The binder covered a largely hydrophobic surface of an HTH arsR-type domain-containing protein, formed by helices near the start of the target chain, a later helical stretch rich in leucine and phenylalanine, and the loop that follows it. Several arginines bordered this surface. All structures were models, and every effect on binding described here came from a calculation, not from an experiment.

Target sequence: MNMVFKALSDPTRREILRLLRERDMTAGEIAARFNLAKPTLSGHFAVLREADLIQSDKLGTTITYRLNLSVLEEAMCLFLDHFGLALEPRPRKAKPKDAQS

Starting binder sequence: SEEEREERKEIYEFIVEGFRGFMDLLAEFLEARMRRAGYSEEEIRRFMEEYRRRQRLELRRLRELLRELREAQ

The 73-residue binder met the target with two helices and their connecting loop. Each design was made from, and compared with, the best one so far, termed the baseline. Mutated residues always belong to the binder.

Design 1 changed Glu28 to His in the first helix. The glutamate had formed a salt bridge with target Arg18 and a backbone hydrogen bond with target Arg21. Predicted binding was sharply reduced, and the binder could no longer be placed with confidence. A mostly neutral histidine probably could not replace a negative charge beside two arginines.

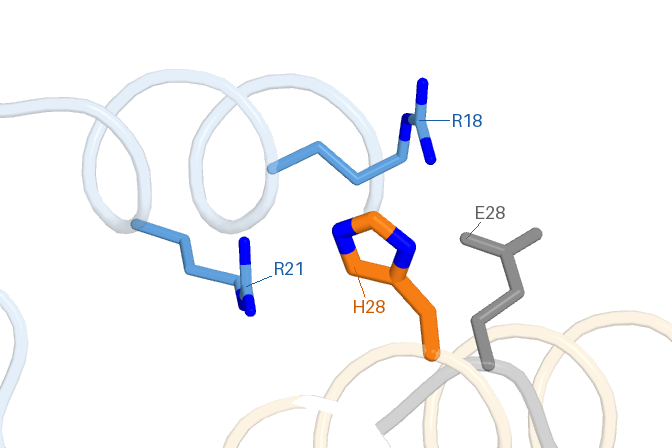
Glu28 to His beside target Arg18 and Arg21, with the old side chain in gray, the new one in orange and target residues in blue. Each close-up shows one of several predicted models, with close polar atoms joined by dashes; some don't hold up in repeat predictions, and the text doesn't count them.

Design 2 combined Phe22 to Met with Phe47 to Thr. Phe22, in the first helix, had packed against target Phe5, Leu8 and Phe79, and Phe47, in the second, against target Leu80, Leu85, Ala86 and Leu87. The pair reduced predicted binding. The binder shifted, with Met22 keeping all three partners and Thr47 holding none steadily. Loss of the large ring at position 47 was the likelier cause, although it was not tested alone.

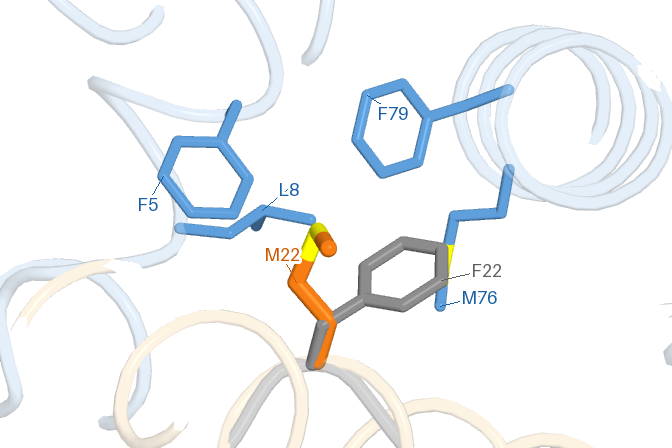
Phe22 to Met near target Phe5, Leu8, Met76 and Phe79, with the old binder overlaid on the new pose.

In design 3, two neighbors in the second helix were mutated, Glu50 to Met and Tyr51 to Lys. Both had touched target Leu85, and the tyrosine had also lain against target Phe79, Leu80 and Phe83. A large reduction in predicted binding followed, with no reliable model of the complex. Placing a charged lysine in this hydrophobic cluster was plausibly the greater problem.

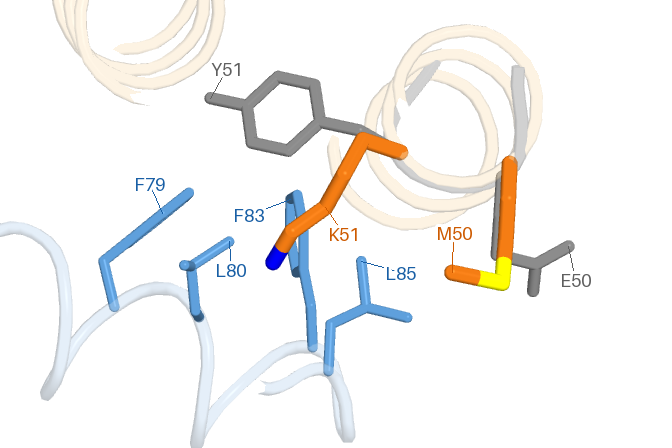
Tyr51 to Lys and Glu50 to Met, overlaid on the earlier pose, with target Phe79, Leu80, Phe83 and Leu85.

Design 4 changed Arg54 to Lys, one turn further along. The arginine had rested on target Phe83 and Leu85 and hydrogen-bonded to the Phe83 backbone. Predicted binding was essentially unchanged, and the baseline stood. Lysine retained only the packing on Phe83, suggesting that the hydrogen bond contributed little.

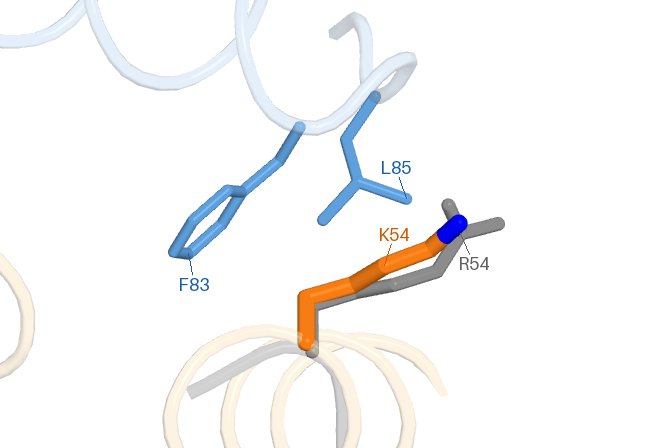
Arg54 to Lys with target Phe83 and Leu85.

Design 5 carried Phe22 to Met, Phe47 to Ile, Arg54 to Gly and Gln55 to Ala. The first three residues had made the contacts described above, while Gln55 had only grazed target Phe83. Predicted binding was reduced. Met22 again kept its partners, but Ile47 made no lasting contact, and Gly54 and Ala55 scarcely reached Phe83. Both the missing ring at 47 and a helix-weakening glycine could have contributed.

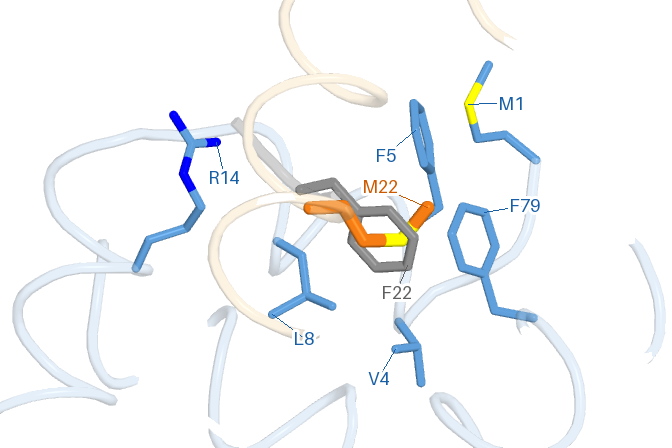
Phe22 to Met among target Met1, Val4, Phe5, Leu8, Arg14 and Phe79.

Design 6 changed Gly21 to Asp in the first helix, where the glycine had lightly touched target Arg14. This greatly reduced predicted binding and left the binder's position uncertain. Although aspartate could in principle pair with the arginine, the helix may have approached too closely to accommodate its side chain.

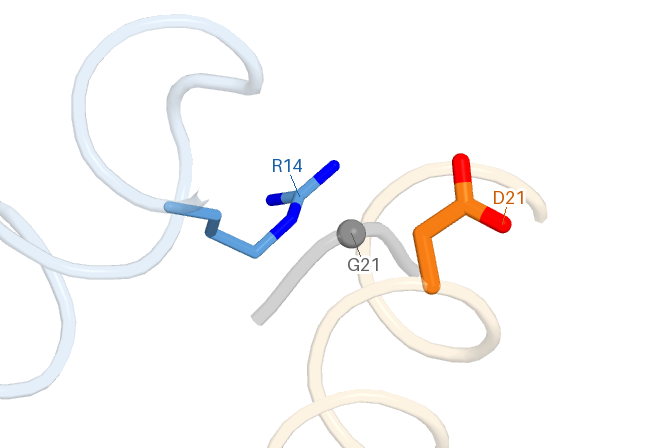
Gly21 to Asp next to target Arg14.

Design 7 changed Tyr51 to Trp, within the cluster of target Phe79, Leu80, Phe83 and Leu85. Predicted binding improved, making this the new baseline. Tryptophan kept all four partners, and its broader ring probably covered them more fully. Elsewhere, binder Leu25 gained target Leu17 and binder Leu26 gained target Ala75, while binder Leu30 lost target Leu87.

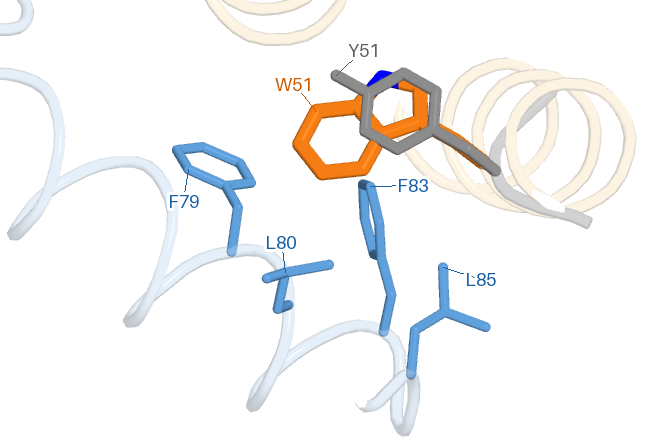
Tyr51 to Trp against target Phe79, Leu80, Phe83 and Leu85.

Design 8 brought together Gly18 to Asp, Phe29 to Leu and Arg33 to Gln in the first helix, plus Glu50 to Lys. Gly18 had skimmed target Phe5, Leu8, Ser9 and Arg14, and Phe29 had packed on target Leu17, Arg21, Leu67, Leu69 and Leu72. Arg33 had formed a salt bridge with target Glu73, and Glu50 had touched target Leu85. Predicted binding fell steeply, and no dependable pose emerged. Crowding at position 18 and loss of the salt bridge were possible causes, but the four effects could not be separated.

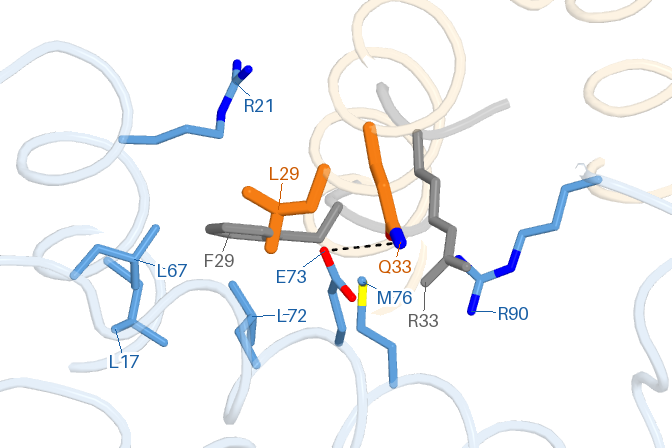
Phe29 to Leu and Arg33 to Gln near target Leu17, Arg21, Leu67, Leu72 and Glu73.

Design 9 paired Leu26 to Asn with Ala37 to Phe, both in the first helix. Leu26 had sat against target Ala75, Met76 and Phe79, whereas Ala37 had only brushed target Arg90. Predicted binding was much reduced, without a trustworthy placement. Burying a polar amide amid hydrophobic residues was a likely cost, though the added bulk at 37 could not be excluded.

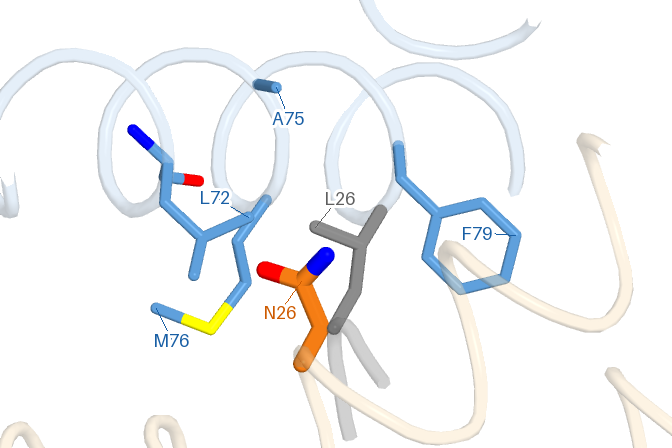
Leu26 to Asn with target Leu72, Ala75, Met76 and Phe79.

The mutations in design 10 were Phe47 to Tyr and Glu58 to Arg, both in the second helix. Phe47 had contacted target Leu80 and the Leu85 to Leu87 loop segment, and Glu58 had hydrogen-bonded to target His82 while packing on it and Phe83. Together they strongly reduced predicted binding, and the complex was not confidently modelled. The added hydroxyl may have suited its nonpolar surroundings poorly, or the charge reversal may have disrupted the histidine contact.

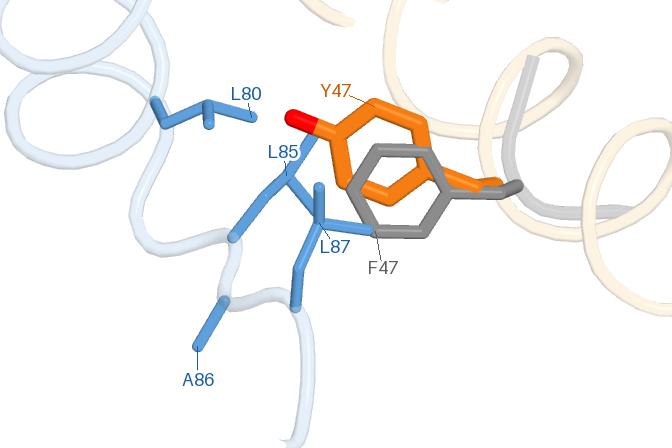
Phe47 to Tyr, overlaid on the earlier pose, with target Leu80, Leu85, Ala86 and Leu87.

Design 11 introduced Met23 to Val, Phe29 to Val, Arg54 to Leu and Gln55 to Val. Met23, in the first helix, had packed on target Phe79, and Phe29 on the patch around target Leu17 and Leu72. Arg54 and, faintly, Gln55 had touched target Phe83. The reduction in predicted binding was large, and no pose was convincing. Valine favors helices only weakly, so three at once may have been costly, but no single mutation could be blamed.

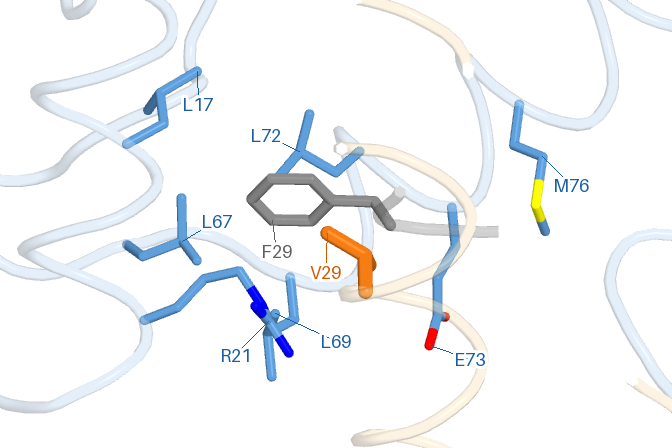
Phe29 to Val near target Leu17, Arg21, Leu67, Leu69 and Leu72.

Design 12 changed Ala37 to Lys, at a position just within reach of target Arg90. Predicted binding stayed about the same, and the mutation was not kept. Lysine made the same marginal contact and probably pointed into solvent.

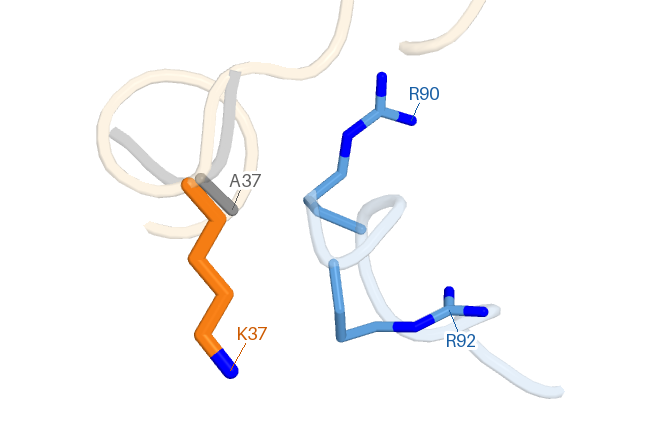
Ala37 to Lys near target Arg90 and Arg92.

Design 13 joined Phe22 to Met with Phe29 to Val. In the baseline, Phe22 had touched target Met1, Val4, Phe5, Leu8 and Phe79, and Phe29 had touched target Leu17, Arg21, Leu67, Leu69 and Leu72. Predicted binding was improved, and both mutations were carried forward. Met22 kept Phe5, Leu8 and Phe79, while Val29 contacted Arg21, Leu72 and target Glu73. Binder Gly21 gained a backbone hydrogen bond to target Arg14, and binder Glu28 a salt bridge to target Arg21, although binder Phe19 and Leu25 lost some packing. Removing two rings may have let the first helix seat more favorably. Each mutation had appeared in poorer designs, so those losses may have arisen from the accompanying changes.

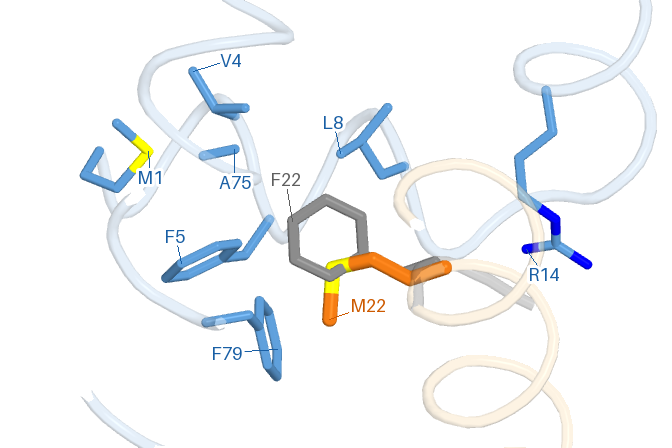
Phe22 to Met with target Met1, Val4, Phe5, Leu8 and Phe79.

Design 14 comprised Glu28 to Ala, Glu50 to Asp, Arg54 to Leu and Glu58 to Asp. Glu28 had bridged target Arg18 and Arg21, while the other three had contacted target Leu85, Phe83 and His82, respectively. Predicted binding was heavily reduced, with no secure placement of the binder. Loss of both salt bridges was the leading explanation, in line with design 1, though the other mutations may have contributed.

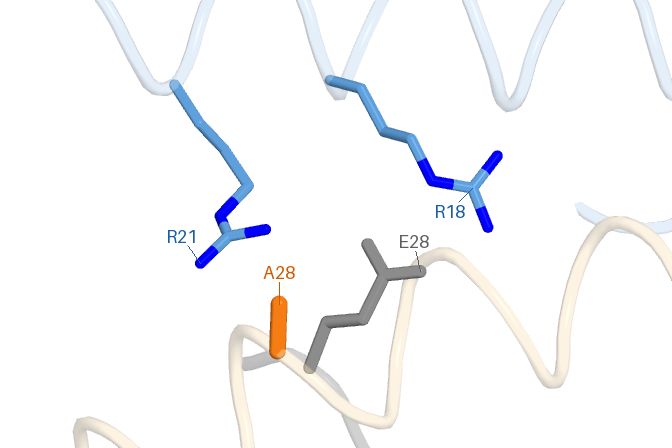
Glu28 to Ala, overlaid on the earlier pose, with target Arg18 and Arg21.

Design 15 contained Ala37 to Met, Arg54 to Lys, Gln55 to Ala and Glu58 to Asp. Ala37 and Gln55 had grazed target Arg90 and Phe83, respectively, Arg54 had packed on Phe83, and Glu58 had engaged both Phe83 and target His82. The set improved predicted binding and became the baseline. Met37 reached target Leu87, Lys54 and Ala55 packed on Phe83, and Asp58 preserved the hydrogen bond to His82. Binder Val29 and Trp51 also gained target Met76, and binder Tyr39 gained Leu87. Fuller hydrophobic coverage plausibly explained the gain, which could not be assigned to one mutation.

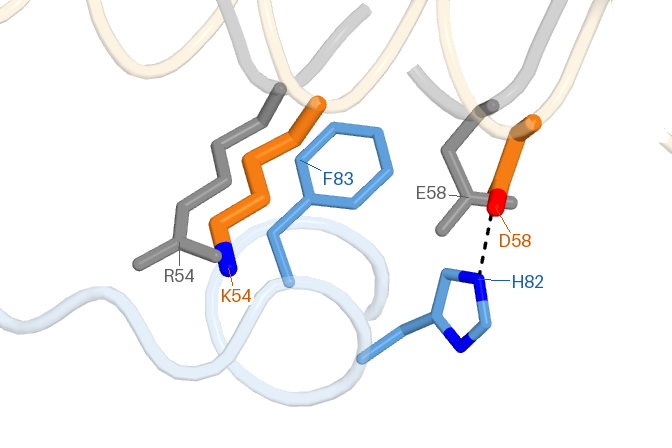
Glu58 to Asp and Arg54 to Lys beside target His82 and Phe83.

Design 16 tested Leu26 to Phe, Val29 to Ala, Met37 to Leu and Glu50 to Arg. Leu26 and Val29 had together covered target Leu72, Glu73, Ala75, Met76 and Phe79, while Met37 had touched target Leu87 and Glu50 target Leu85. Predicted binding dropped markedly. Phe26 additionally reached target Leu8 and Leu72, but Ala29 hardly made contact, Leu37 traded Leu87 for a backbone hydrogen bond to target Arg92, and Arg50 had no stable partner. The binder shifted and lost the hydrogen bond from its Gly21 to target Arg14, perhaps because the larger ring displaced the helix.

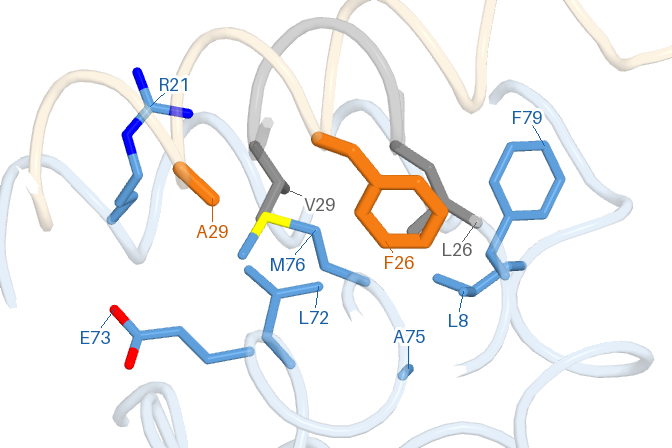
Leu26 to Phe and Val29 to Ala near target Leu8, Leu72, Glu73, Met76 and Phe79.

Design 17 changed Asp24 to Glu and Arg33 to Lys in the first helix. Asp24 had lain at the fringe of target Arg18, and Arg33 had paired with target Glu73 and packed on target Met76. Predicted binding was little changed, so neither was adopted. Glu24 remained peripheral, and Lys33 kept the salt bridge while packing on target Leu87 instead. Conserving both charges apparently sufficed.

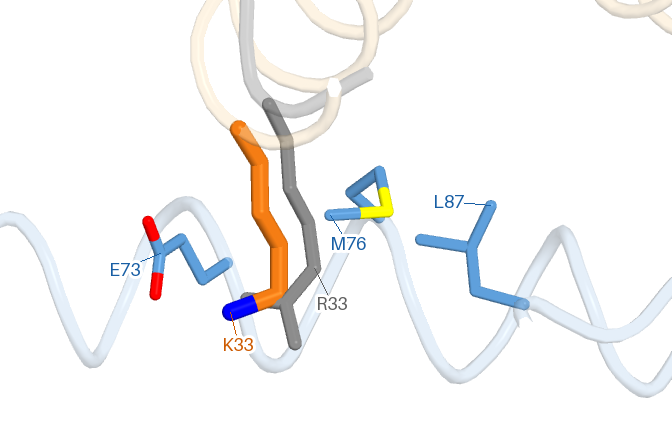
Arg33 to Lys with target Glu73, Met76 and Leu87.

Design 18 changed Glu43 to His in the second helix, where the glutamate had formed a salt bridge with target Arg90. There was no appreciable change in predicted binding, and the baseline was retained. His43 made no consistent contact, and binder Tyr39 also lost Arg90. This ion pair with a probably flexible loop seemed dispensable.

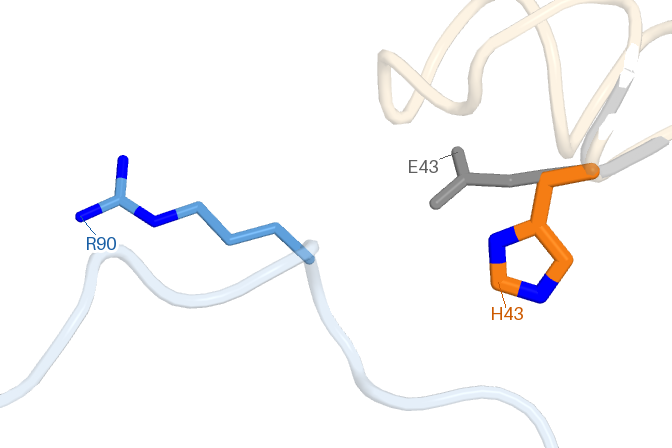
Glu43 to His near target Arg90.

Design 19 changed Glu50 to Ile, at the contact with target Leu85. Predicted binding was effectively unchanged, and the mutation was set aside. Isoleucine also packed on Leu85, while binder Phe47 lost target Ala86 and binder Trp51 lost target Met76. Added hydrophobicity at this edge apparently brought no net benefit.

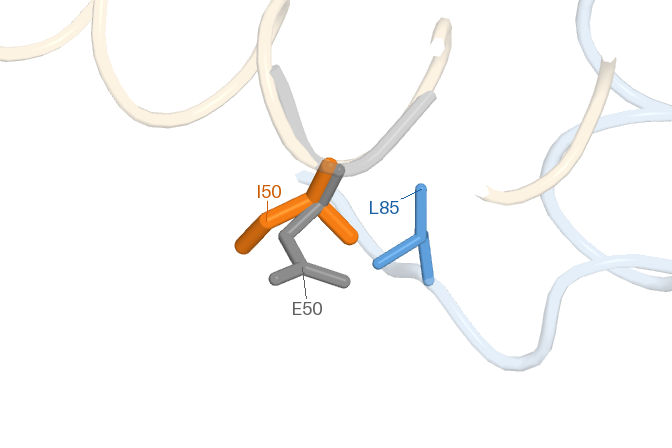
Glu50 to Ile against target Leu85.

Design 15 was the best overall, with a confidently modelled interface and predicted binding far above that of the start. It differed from the start by Met22, Val29, Met37, Trp51, Lys54, Ala55 and Asp58.

Final binder sequence: SEEEREERKEIYEFIVEGFRGMMDLLAEVLEARMRRMGYSEEEIRRFMEEWRRKARLDLRRLRELLRELREAQ

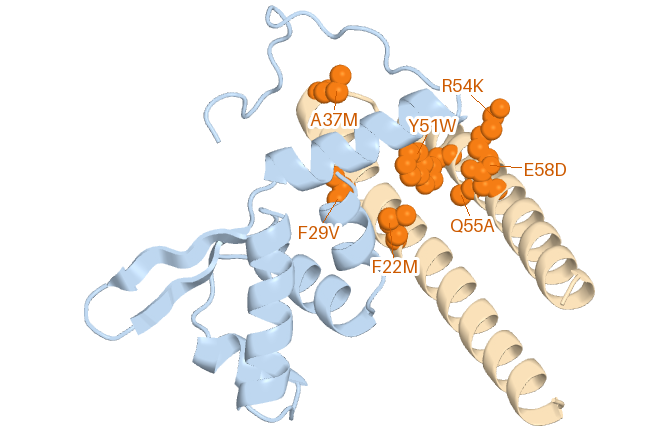
The final complex, with the target in pale blue, the binder in pale orange and side chains that differ from the start as orange spheres.

Overall, the predictions favored a fitted hydrophobic face across target Met76, Phe79, Leu80, Phe83, Leu85 and Leu87. On the binder's second helix, this meant tryptophan at 51 and phenylalanine at 47, where every replacement occurred in a poorer design, though always with other mutations. On the first helix, they favored medium-sized nonpolar side chains, with Met22 and Val29 as a pair, Leu26 between them and Met37 reaching the target loop.

Around this face, the models favored binder Glu28 against target Arg18 and Arg21, glycine at binder position 21, a positive residue at 33 facing target Glu73, and an acidic residue at 58 facing target His82. The evidence for the last two was less direct. Binder positions 24, 43, 50 and 54 tolerated some substitution. The predictions argued most clearly against removing the charge at 28 or putting aspartate at 21 and, from combined mutations only, against aspartate at 18, asparagine or phenylalanine at 26, and lysine at 51.